The surface that this minibinder covers on its target, an HU family DNA-binding protein from Chloroflexota, consists of a loop and the helix that follows it. The loop offers arginines and a tyrosine, while the helix mixes hydrophobic side chains with polar and acidic ones. Everything said here about structure and binding comes from computed models rather than measurements.

Target sequence: MNHTQRIAHVARQRRYLTKALVREAVESYFEVLAEDISTGDWVDLPGIGKLQVIQEDANVELTSFGSNGQRVKRRVTRRLRTRIRLYDRFKVRCRNK

Starting binder sequence: GRPLSEAEEREVARLIALALRAIRAGEFDRAARYIREAGKYDAMVGIMFLYIMNRDHPDKREGRRLFEEIAAEIMRQ

Computed backbone of the complex, before any changes:
């Protein structure tokens, strides 16, 4: 189900809602959510979990292991780091499928 | 949300139309009154309109104040 289909589905739940109204509200909500995520804080995704997106300093040195097990250092000028934590109740929902 | 009667659904539809008209006219105190009333029938509708009003409100501090006040009121019901 894509974004437009989800909007139509929600609008069908109540006779006094239109797709246009639901779309406007949902898109307004996601504008606020995007702003919150952009601050680097952990942000609640209701019913699913929490999401964090942070920007690390420019010229960050990363260490990894090469094919021979040696440490390999790489420099990146800028990167975004993403973390997600699923709520237990959402994990249960997924397993009960 | 509990089921609404046909009369209640018509009242929510009326409040929706009035709230949208008020928002488009920049009459945000009046929009807030319609939003509060719609939220009594259907909290989802009340919250939906708060997000729309907040995006359209030209005074972002006042818009945020109204949003927080009305959202708390709706959620207490």
């Amino acid at each position: 189900m894509n974004h437009t289909q989800r909007i139509a589905h929600v609008a069908r739940q109540r006779r006094y809602l239109t797709k246009a109204l639901v779309r406007e509200a949902v898109e307004s909500y996601f504008e606020v959510l995007a702003e919150d995520i952009s601050t680097g804080d952990w942000v609640d995704l209701p019913g699913i979990g929490k999401l964090q997106v942070i920007q690390e300093d420019a010229n960050v040195e990363l260490t990894s292991f090469g094919s021979n097990g040696q440490r390999v250092k790489r420099r990146v000028t800028r990167r975004l780091r993403t973390r997600i934590r699923l709520y237990d109740r959402f994990k249960v929902r997924c397993r009960n499928k | 949300g509990r089921p609404l009667s046909e009369a209640e659904e018509r009242e929510v539809a009326r409040l929706i139309a009035l709230a949208l008209r008020a928002i488009r006219a920049g009459e945000f105190d009046r929009a807030a009154r319609y939003i509060r009333e719609a939220g009594k029938y259907d909290a989802m509708v009340g919250i939906m309109f708060l997000y729309i009003m907040n995006r359209d409100h030209p005074d972002k501090r006042e818009g945020r104040r109204l949003f927080e006040e009305i959202a708390a009121e709706i959620m207490r019901q």

At the loop, binder residues Leu4, Glu9, Val12, Ile16, Asp42 and Val45 surround the target's Tyr16, with Glu9 and Asp42 also forming salt bridges to target Arg15 and Arg14, respectively. The binder's third helix lays Met48, Phe49, Tyr51, Ile52 and Arg55 along the target helix. Each variant is compared with the parent sequence, meaning the best design so far, and its edits are carried forward only if it improves on that parent.

The first edit, I52R, puts a long, charged side chain in place of an isoleucine that rests against the target's Glu24 and Ala25. It is strongly disfavored by the calculation. No reliable pose emerges, so there are no new contacts to inspect. Although arginine could in principle pair with Glu24, this spot probably needs something compact and nonpolar.

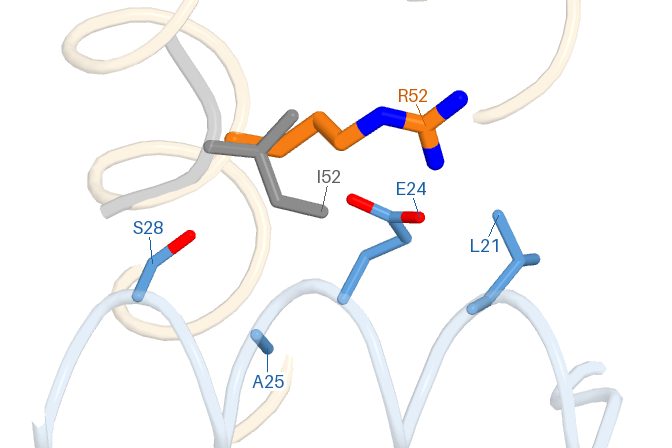
The I52R edit, with the old side chain in gray, the new one in orange, and target residues Leu21, Glu24, Ala25 and Ser28 in blue. The close-ups each come from a single predicted structure, whose polar contacts are dashed; the text goes by what most predictions agree on, which may be fewer bonds.

M44V shortens a methionine that lies against target Arg14, near the start of the binder's third helix. Predicted binding is essentially unchanged. Valine still reaches Arg14, which suggests that this contact does not require methionine's length.

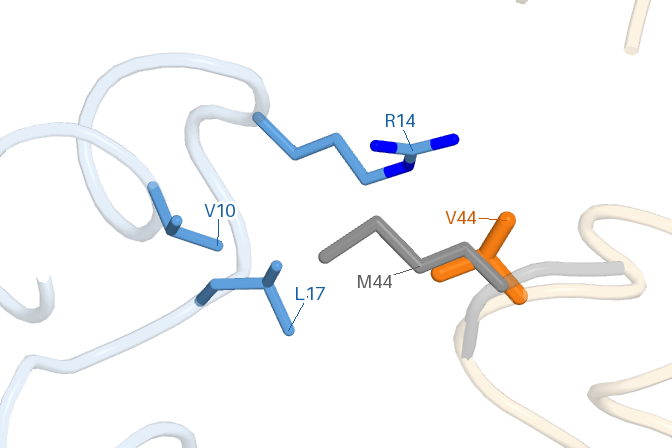
M44V beside target residues Val10, Arg14 and Leu17.

The next variant combines M44Q, at that same contact with target Arg14, and A13L, at a first-helix alanine that only grazes target Tyr16. Together they are predicted to weaken binding. The binder can no longer be placed with confidence, and crowding by the leucine cannot be distinguished from a cost of the polar glutamine.

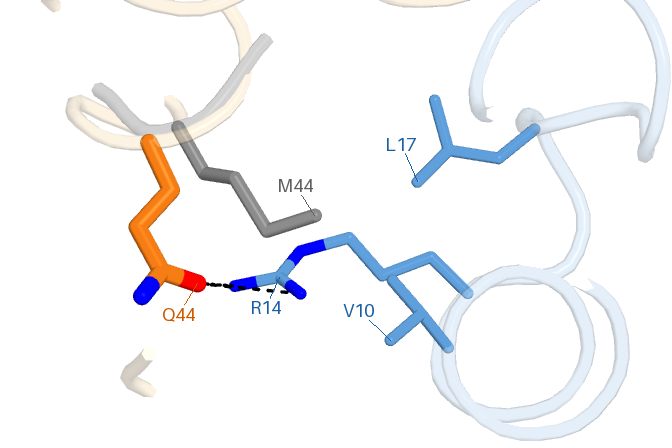
M44Q with the target's Val10, Arg14 and Leu17.

V12I adds one carbon to a first-helix valine that sits against the target's Tyr16. The calculation favors it, and it enters the parent sequence. Isoleucine keeps that contact and may fill the space beside the ring more completely. Farther away, binder Arg55 now also touches target Glu31.

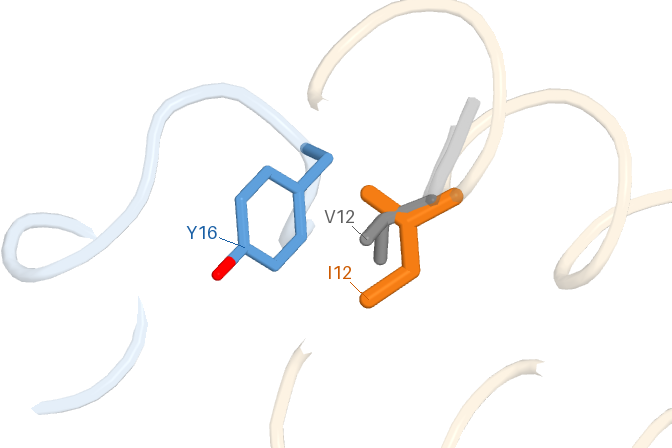
V12I next to the target's Tyr16.

Along the same helix, L20Q makes a polar residue of a leucine that just brushes target Leu21. This edit is predicted to strengthen binding and is carried forward. Glutamine touches Leu21 just as lightly, and the salt bridge from binder Arg24 to target Glu24 disappears, so the contacts do not explain the gain. An amide may simply suit the edge of the interface.

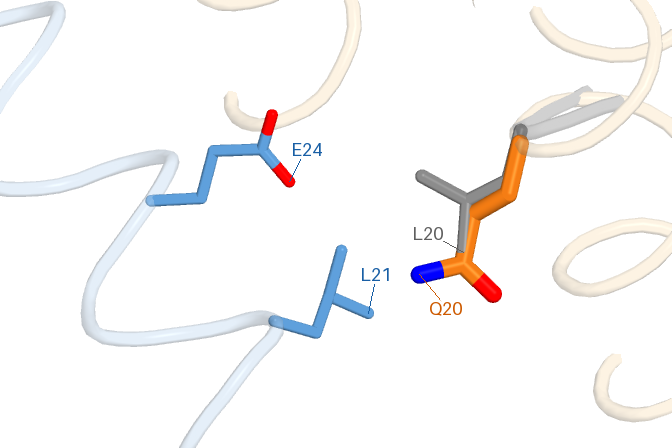
L20Q near target residues Leu21 and Glu24.

F49L and F67L replace two binder phenylalanines: Phe49 leans on target Leu21, while Phe67, in the fourth helix, has no persistent target contact. The pair is favored by the calculation, and both edits join the parent sequence. Leu49 only grazes Leu21, Leu67 grazes target Val32, and binder Arg64 gains a salt bridge to target Asp36. Smaller side chains may let the fourth helix settle closer, though neither edit can be credited alone.

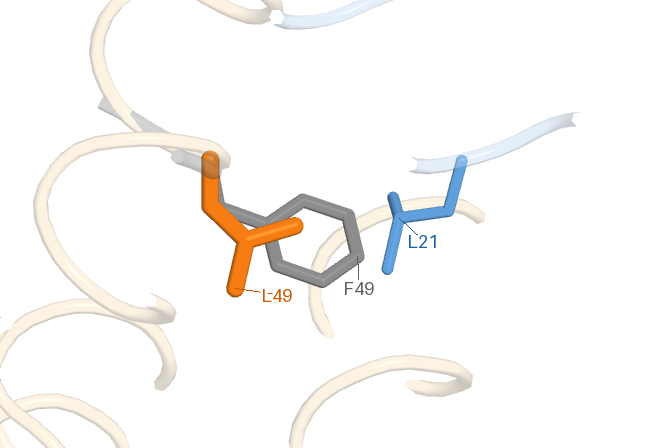
F49L beside the target's Leu21.

M44A trims the side chain lying on target Arg14, and G46A adds a methyl group at a third-helix position without a lasting target contact. The calculation is indifferent to the pair. Ala44 hardly reaches Arg14, and Ala46 remains uninvolved. Binder Val45 picks up target Leu17, while binder Met48 loses target Leu21 and Val22. Either these shifts matter little, or alanine's preference for helices offsets them.

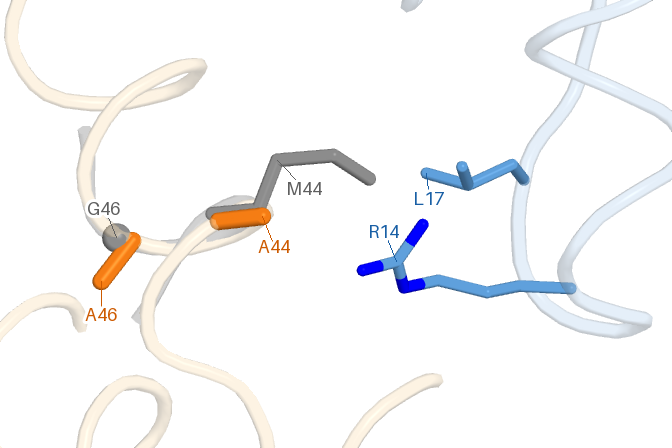
M44A and G46A with target residues Arg14 and Leu17.

I12V restores valine beside target Tyr16, here together with M44I at the contact with target Arg14. Binding is predicted to stay about the same, so the parent sequence keeps Ile12. Both positions hold their partners, although binder Met48 loses target Leu21. Given the earlier gain from V12I, Ile44 may compensate, or the extra carbon may matter less in this background.

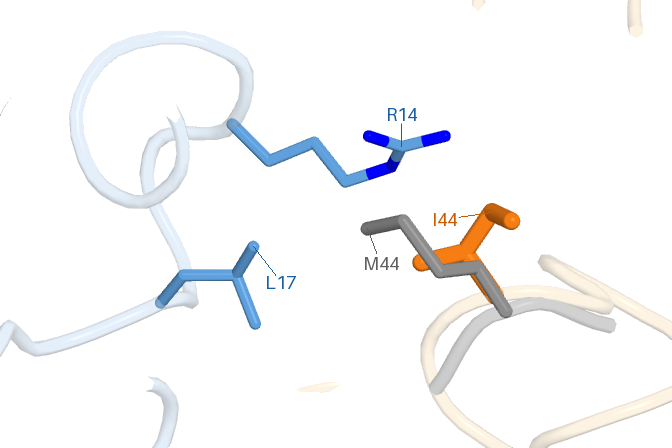
M44I alongside the target's Arg14 and Leu17.

I16V shortens an isoleucine that now rests on target Leu21, and R64D reverses the charge of the arginine paired with target Asp36. This combination is predicted to weaken binding greatly. Val16 scarcely reaches Leu21, which trades its contact with binder Met48 for one with binder Ile52, and Asp64 has no stable partner. Looser packing and the broken salt bridge could both contribute.

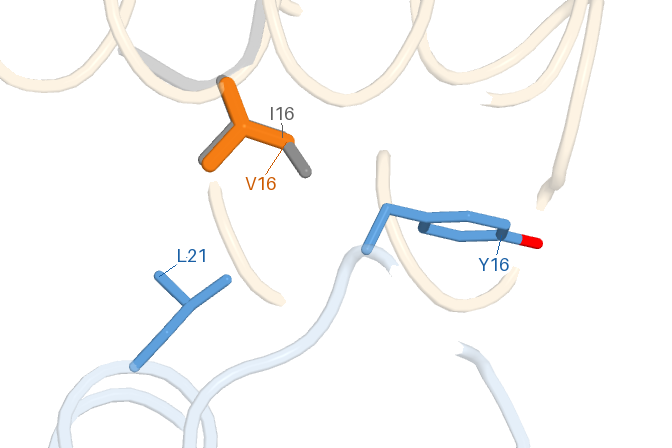
I16V with target residues Tyr16 and Leu21.

I52V removes one carbon from the side chain facing the target's Glu24 and Ala25. It is neither favored nor disfavored by the calculation. Valine keeps both contacts, consistent with a site suited to compact hydrophobic residues. Binder Tyr51 gains a backbone hydrogen bond with target Ser28, and binder Arg55 exchanges its contact with target Glu31 for a salt bridge to Glu27, while binder Ile16 and Met48 slip off target Leu21.

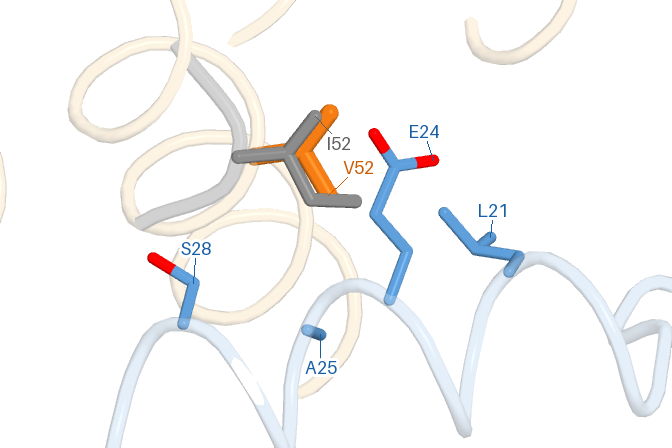
I52V among the target's Leu21, Glu24, Ala25 and Ser28.

I12K and I16V alter the first-helix isoleucines that contact target Tyr16 and Leu21, respectively. The calculation disfavors this variant by a wide margin. Each new residue only skims its partner, and the grip on the loop loosens: binder Leu4 and Asp42 no longer press on Tyr16, and target Arg15 pairs with binder Glu6 instead of Glu9. Lysine probably suits the packing around the ring poorly, but I16V, now present in two large predicted losses, may share the responsibility.

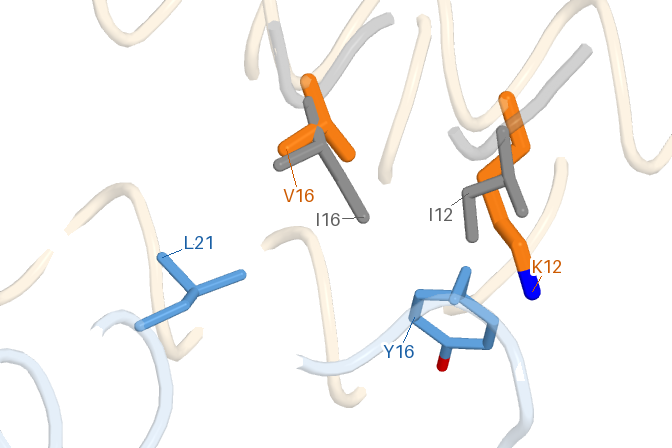
I12K and I16V near target residues Tyr16 and Leu21.

E6L swaps a glutamate in glancing contact with target Arg15 for leucine. No appreciable change in binding is predicted. The leucine is equally peripheral, and the lost charge is probably dispensable because binder Glu9 already pairs with Arg15.

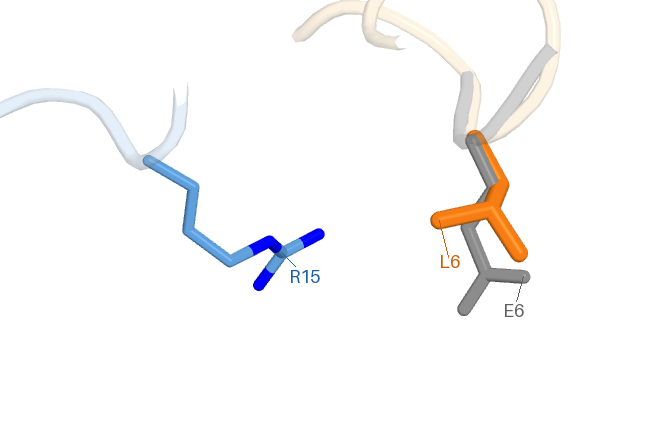
E6L beside the target's Arg15.

Y51F removes the hydroxyl from a tyrosine lying across target Ser28, Tyr29 and Val32, while L67F restores phenylalanine where leucine brushes Val32. Binding is predicted to weaken. Phe51 keeps Tyr29 and Val32 but loses Ser28, Phe67 makes no lasting contact, and the bridge from binder Arg64 to target Asp36 is gone. That bridge appeared when Phe67 was replaced, so the ring may hinder it, although the missing hydroxyl could also matter.

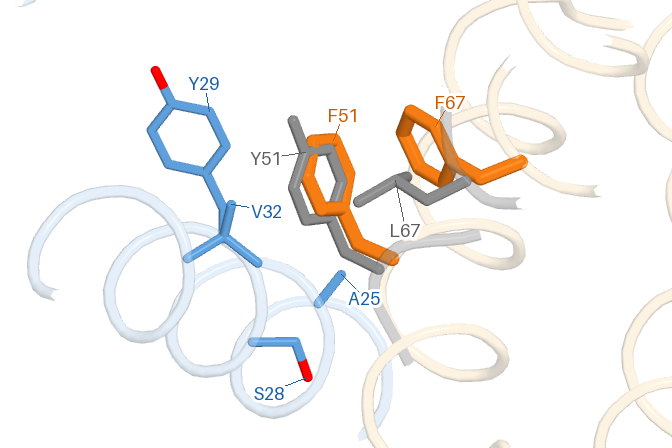
Y51F and L67F with target residues Ala25, Ser28, Tyr29 and Val32.

D42L and M44W change two binder neighbors of target Arg14. Met44 simply lies against it, whereas Asp42 forms a salt bridge with it and also touches and hydrogen-bonds to target Tyr16. The variant is heavily disfavored by the calculation. Leu42 retains only the packing against Tyr16, and Trp44 turns to target Tyr16 and Leu17. Binder Val45 and Met48 lose target Tyr16 and Val22, respectively. Losing aspartate's polar interactions is a likely cause, perhaps compounded by tryptophan's bulk.

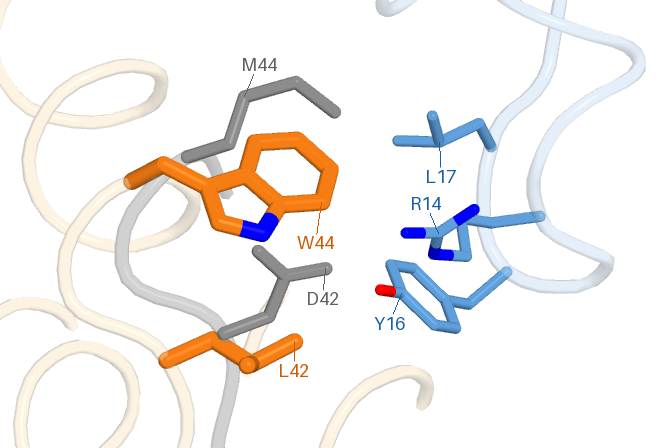
D42L and M44W at the target's Arg14, Tyr16 and Leu17.

L67M places a flexible methionine where leucine lightly touches target Val32. The calculation finds little to choose between them. Met67 has no persistent target contact, and binder Asp42 and Met44 lose their packing against target Arg14 without evident cost. Direct contact from position 67 therefore seems to contribute little.

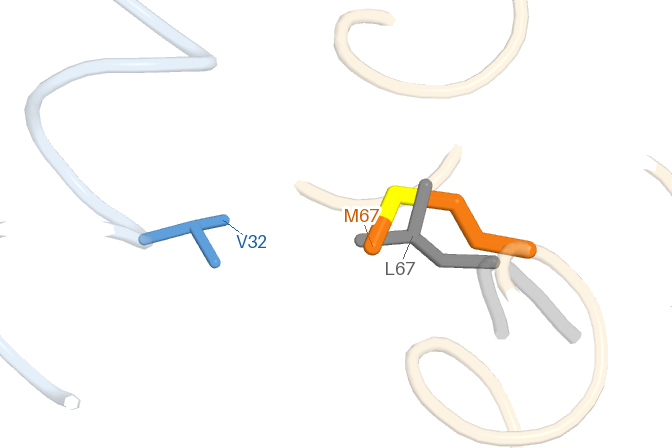
L67M near the target's Val32.

M44F tries an aromatic ring in place of the methionine on target Arg14. Predicted binding remains level with that of the parent sequence. Phenylalanine reaches target Val10 and Leu17 as well as Arg14, but binder Met48 gives up Leu17, so the ring may mostly redistribute existing packing.

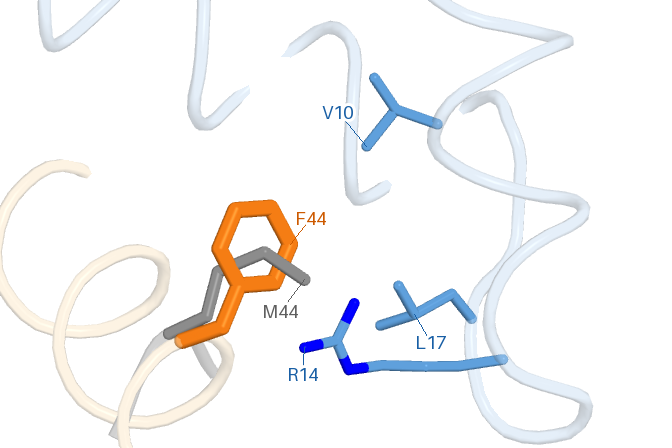
M44F with target residues Val10, Arg14 and Leu17.

V45W enlarges a valine that sits against target Tyr16, and R64N neutralizes the partner of target Asp36. The calculation disfavors the pair. Trp45 leaves Tyr16 for target Arg14, Leu17, Val22 and Ala25, and Asn64 finds no steady partner. Binder Glu9 gains packing with target Arg15, but binder Asp42 and Met44 lose theirs with Arg14, as binder Met48 does with Leu17. The cost could come from displaced neighbors, the missing salt bridge, or both.

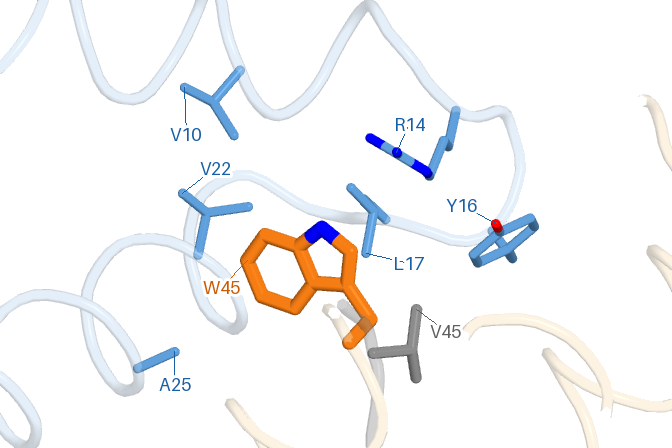
V45W among the target's Val10, Arg14, Tyr16, Leu17, Val22 and Ala25.

M48F replaces the methionine that spans target Leu17, Leu21, Val22 and Ala25. It is predicted neither to strengthen nor to weaken binding. The ring keeps Leu17 and Ala25 and exchanges the other contacts for target Val10, suggesting that this hydrophobic patch can be covered in more than one way.

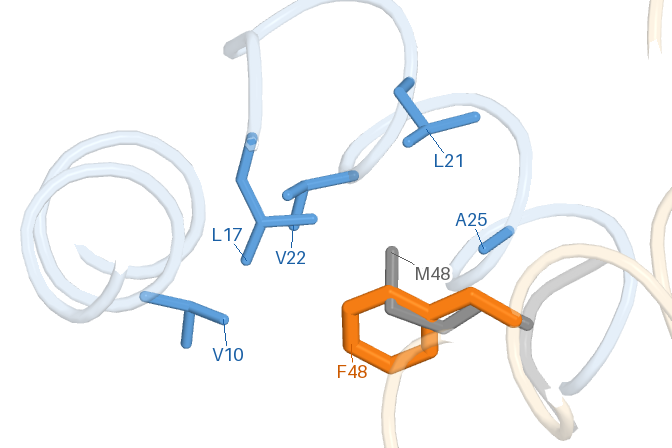
M48F facing target residues Val10, Leu17, Leu21, Val22 and Ala25.

The best design of the series carries V12I, L20Q, F49L and F67L. The calculation strongly favors it over the starting binder, and its interface is modelled with confidence.

Final binder sequence: GRPLSEAEEREIARLIALAQRAIRAGEFDRAARYIREAGKYDAMVGIMLLYIMNRDHPDKREGRRLLEEIAAEIMRQ

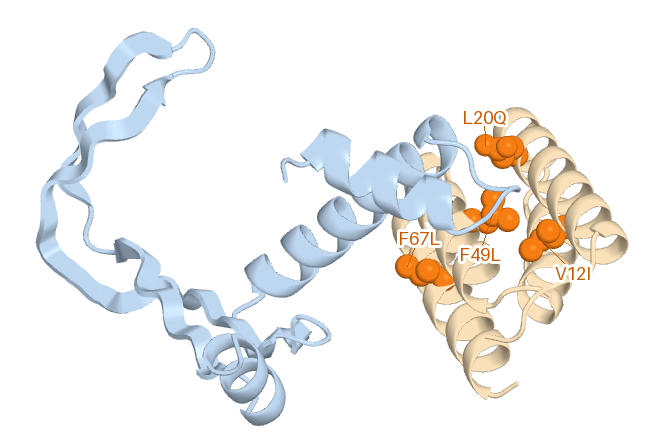
The whole final complex, with the target in pale blue, the binder in pale orange, and the side chains that differ from the start as orange spheres.

At the target's loop, the predictions favor a binder that surrounds Tyr16 with aliphatic side chains at positions 4, 12 and 45 and meets the neighboring arginines with acids at 9 and 42. Along the target helix, the favored arrangement has binder Ile16 on target Leu21, methionine or phenylalanine at 48, tyrosine at 51, and isoleucine or valine at 52. Binder arginines at 55 and 64 answer the target's Glu24 and Asp36. Several of these roles are inferred only from modelled contacts or paired edits.

At the margins, the predictions favor glutamine at binder position 20 and the leucine pair at 49 and 67, while position 44 accepts hydrophobic residues from alanine to phenylalanine. The clearest thing to avoid is arginine at 52. The paired variants also argue for caution with lysine at 12, valine at 16, tryptophan at 44 or 45, Leu13 combined with Gln44, phenylalanines at both 51 and 67, and any edit that removes the salt bridges made by binder Asp42 or Arg64.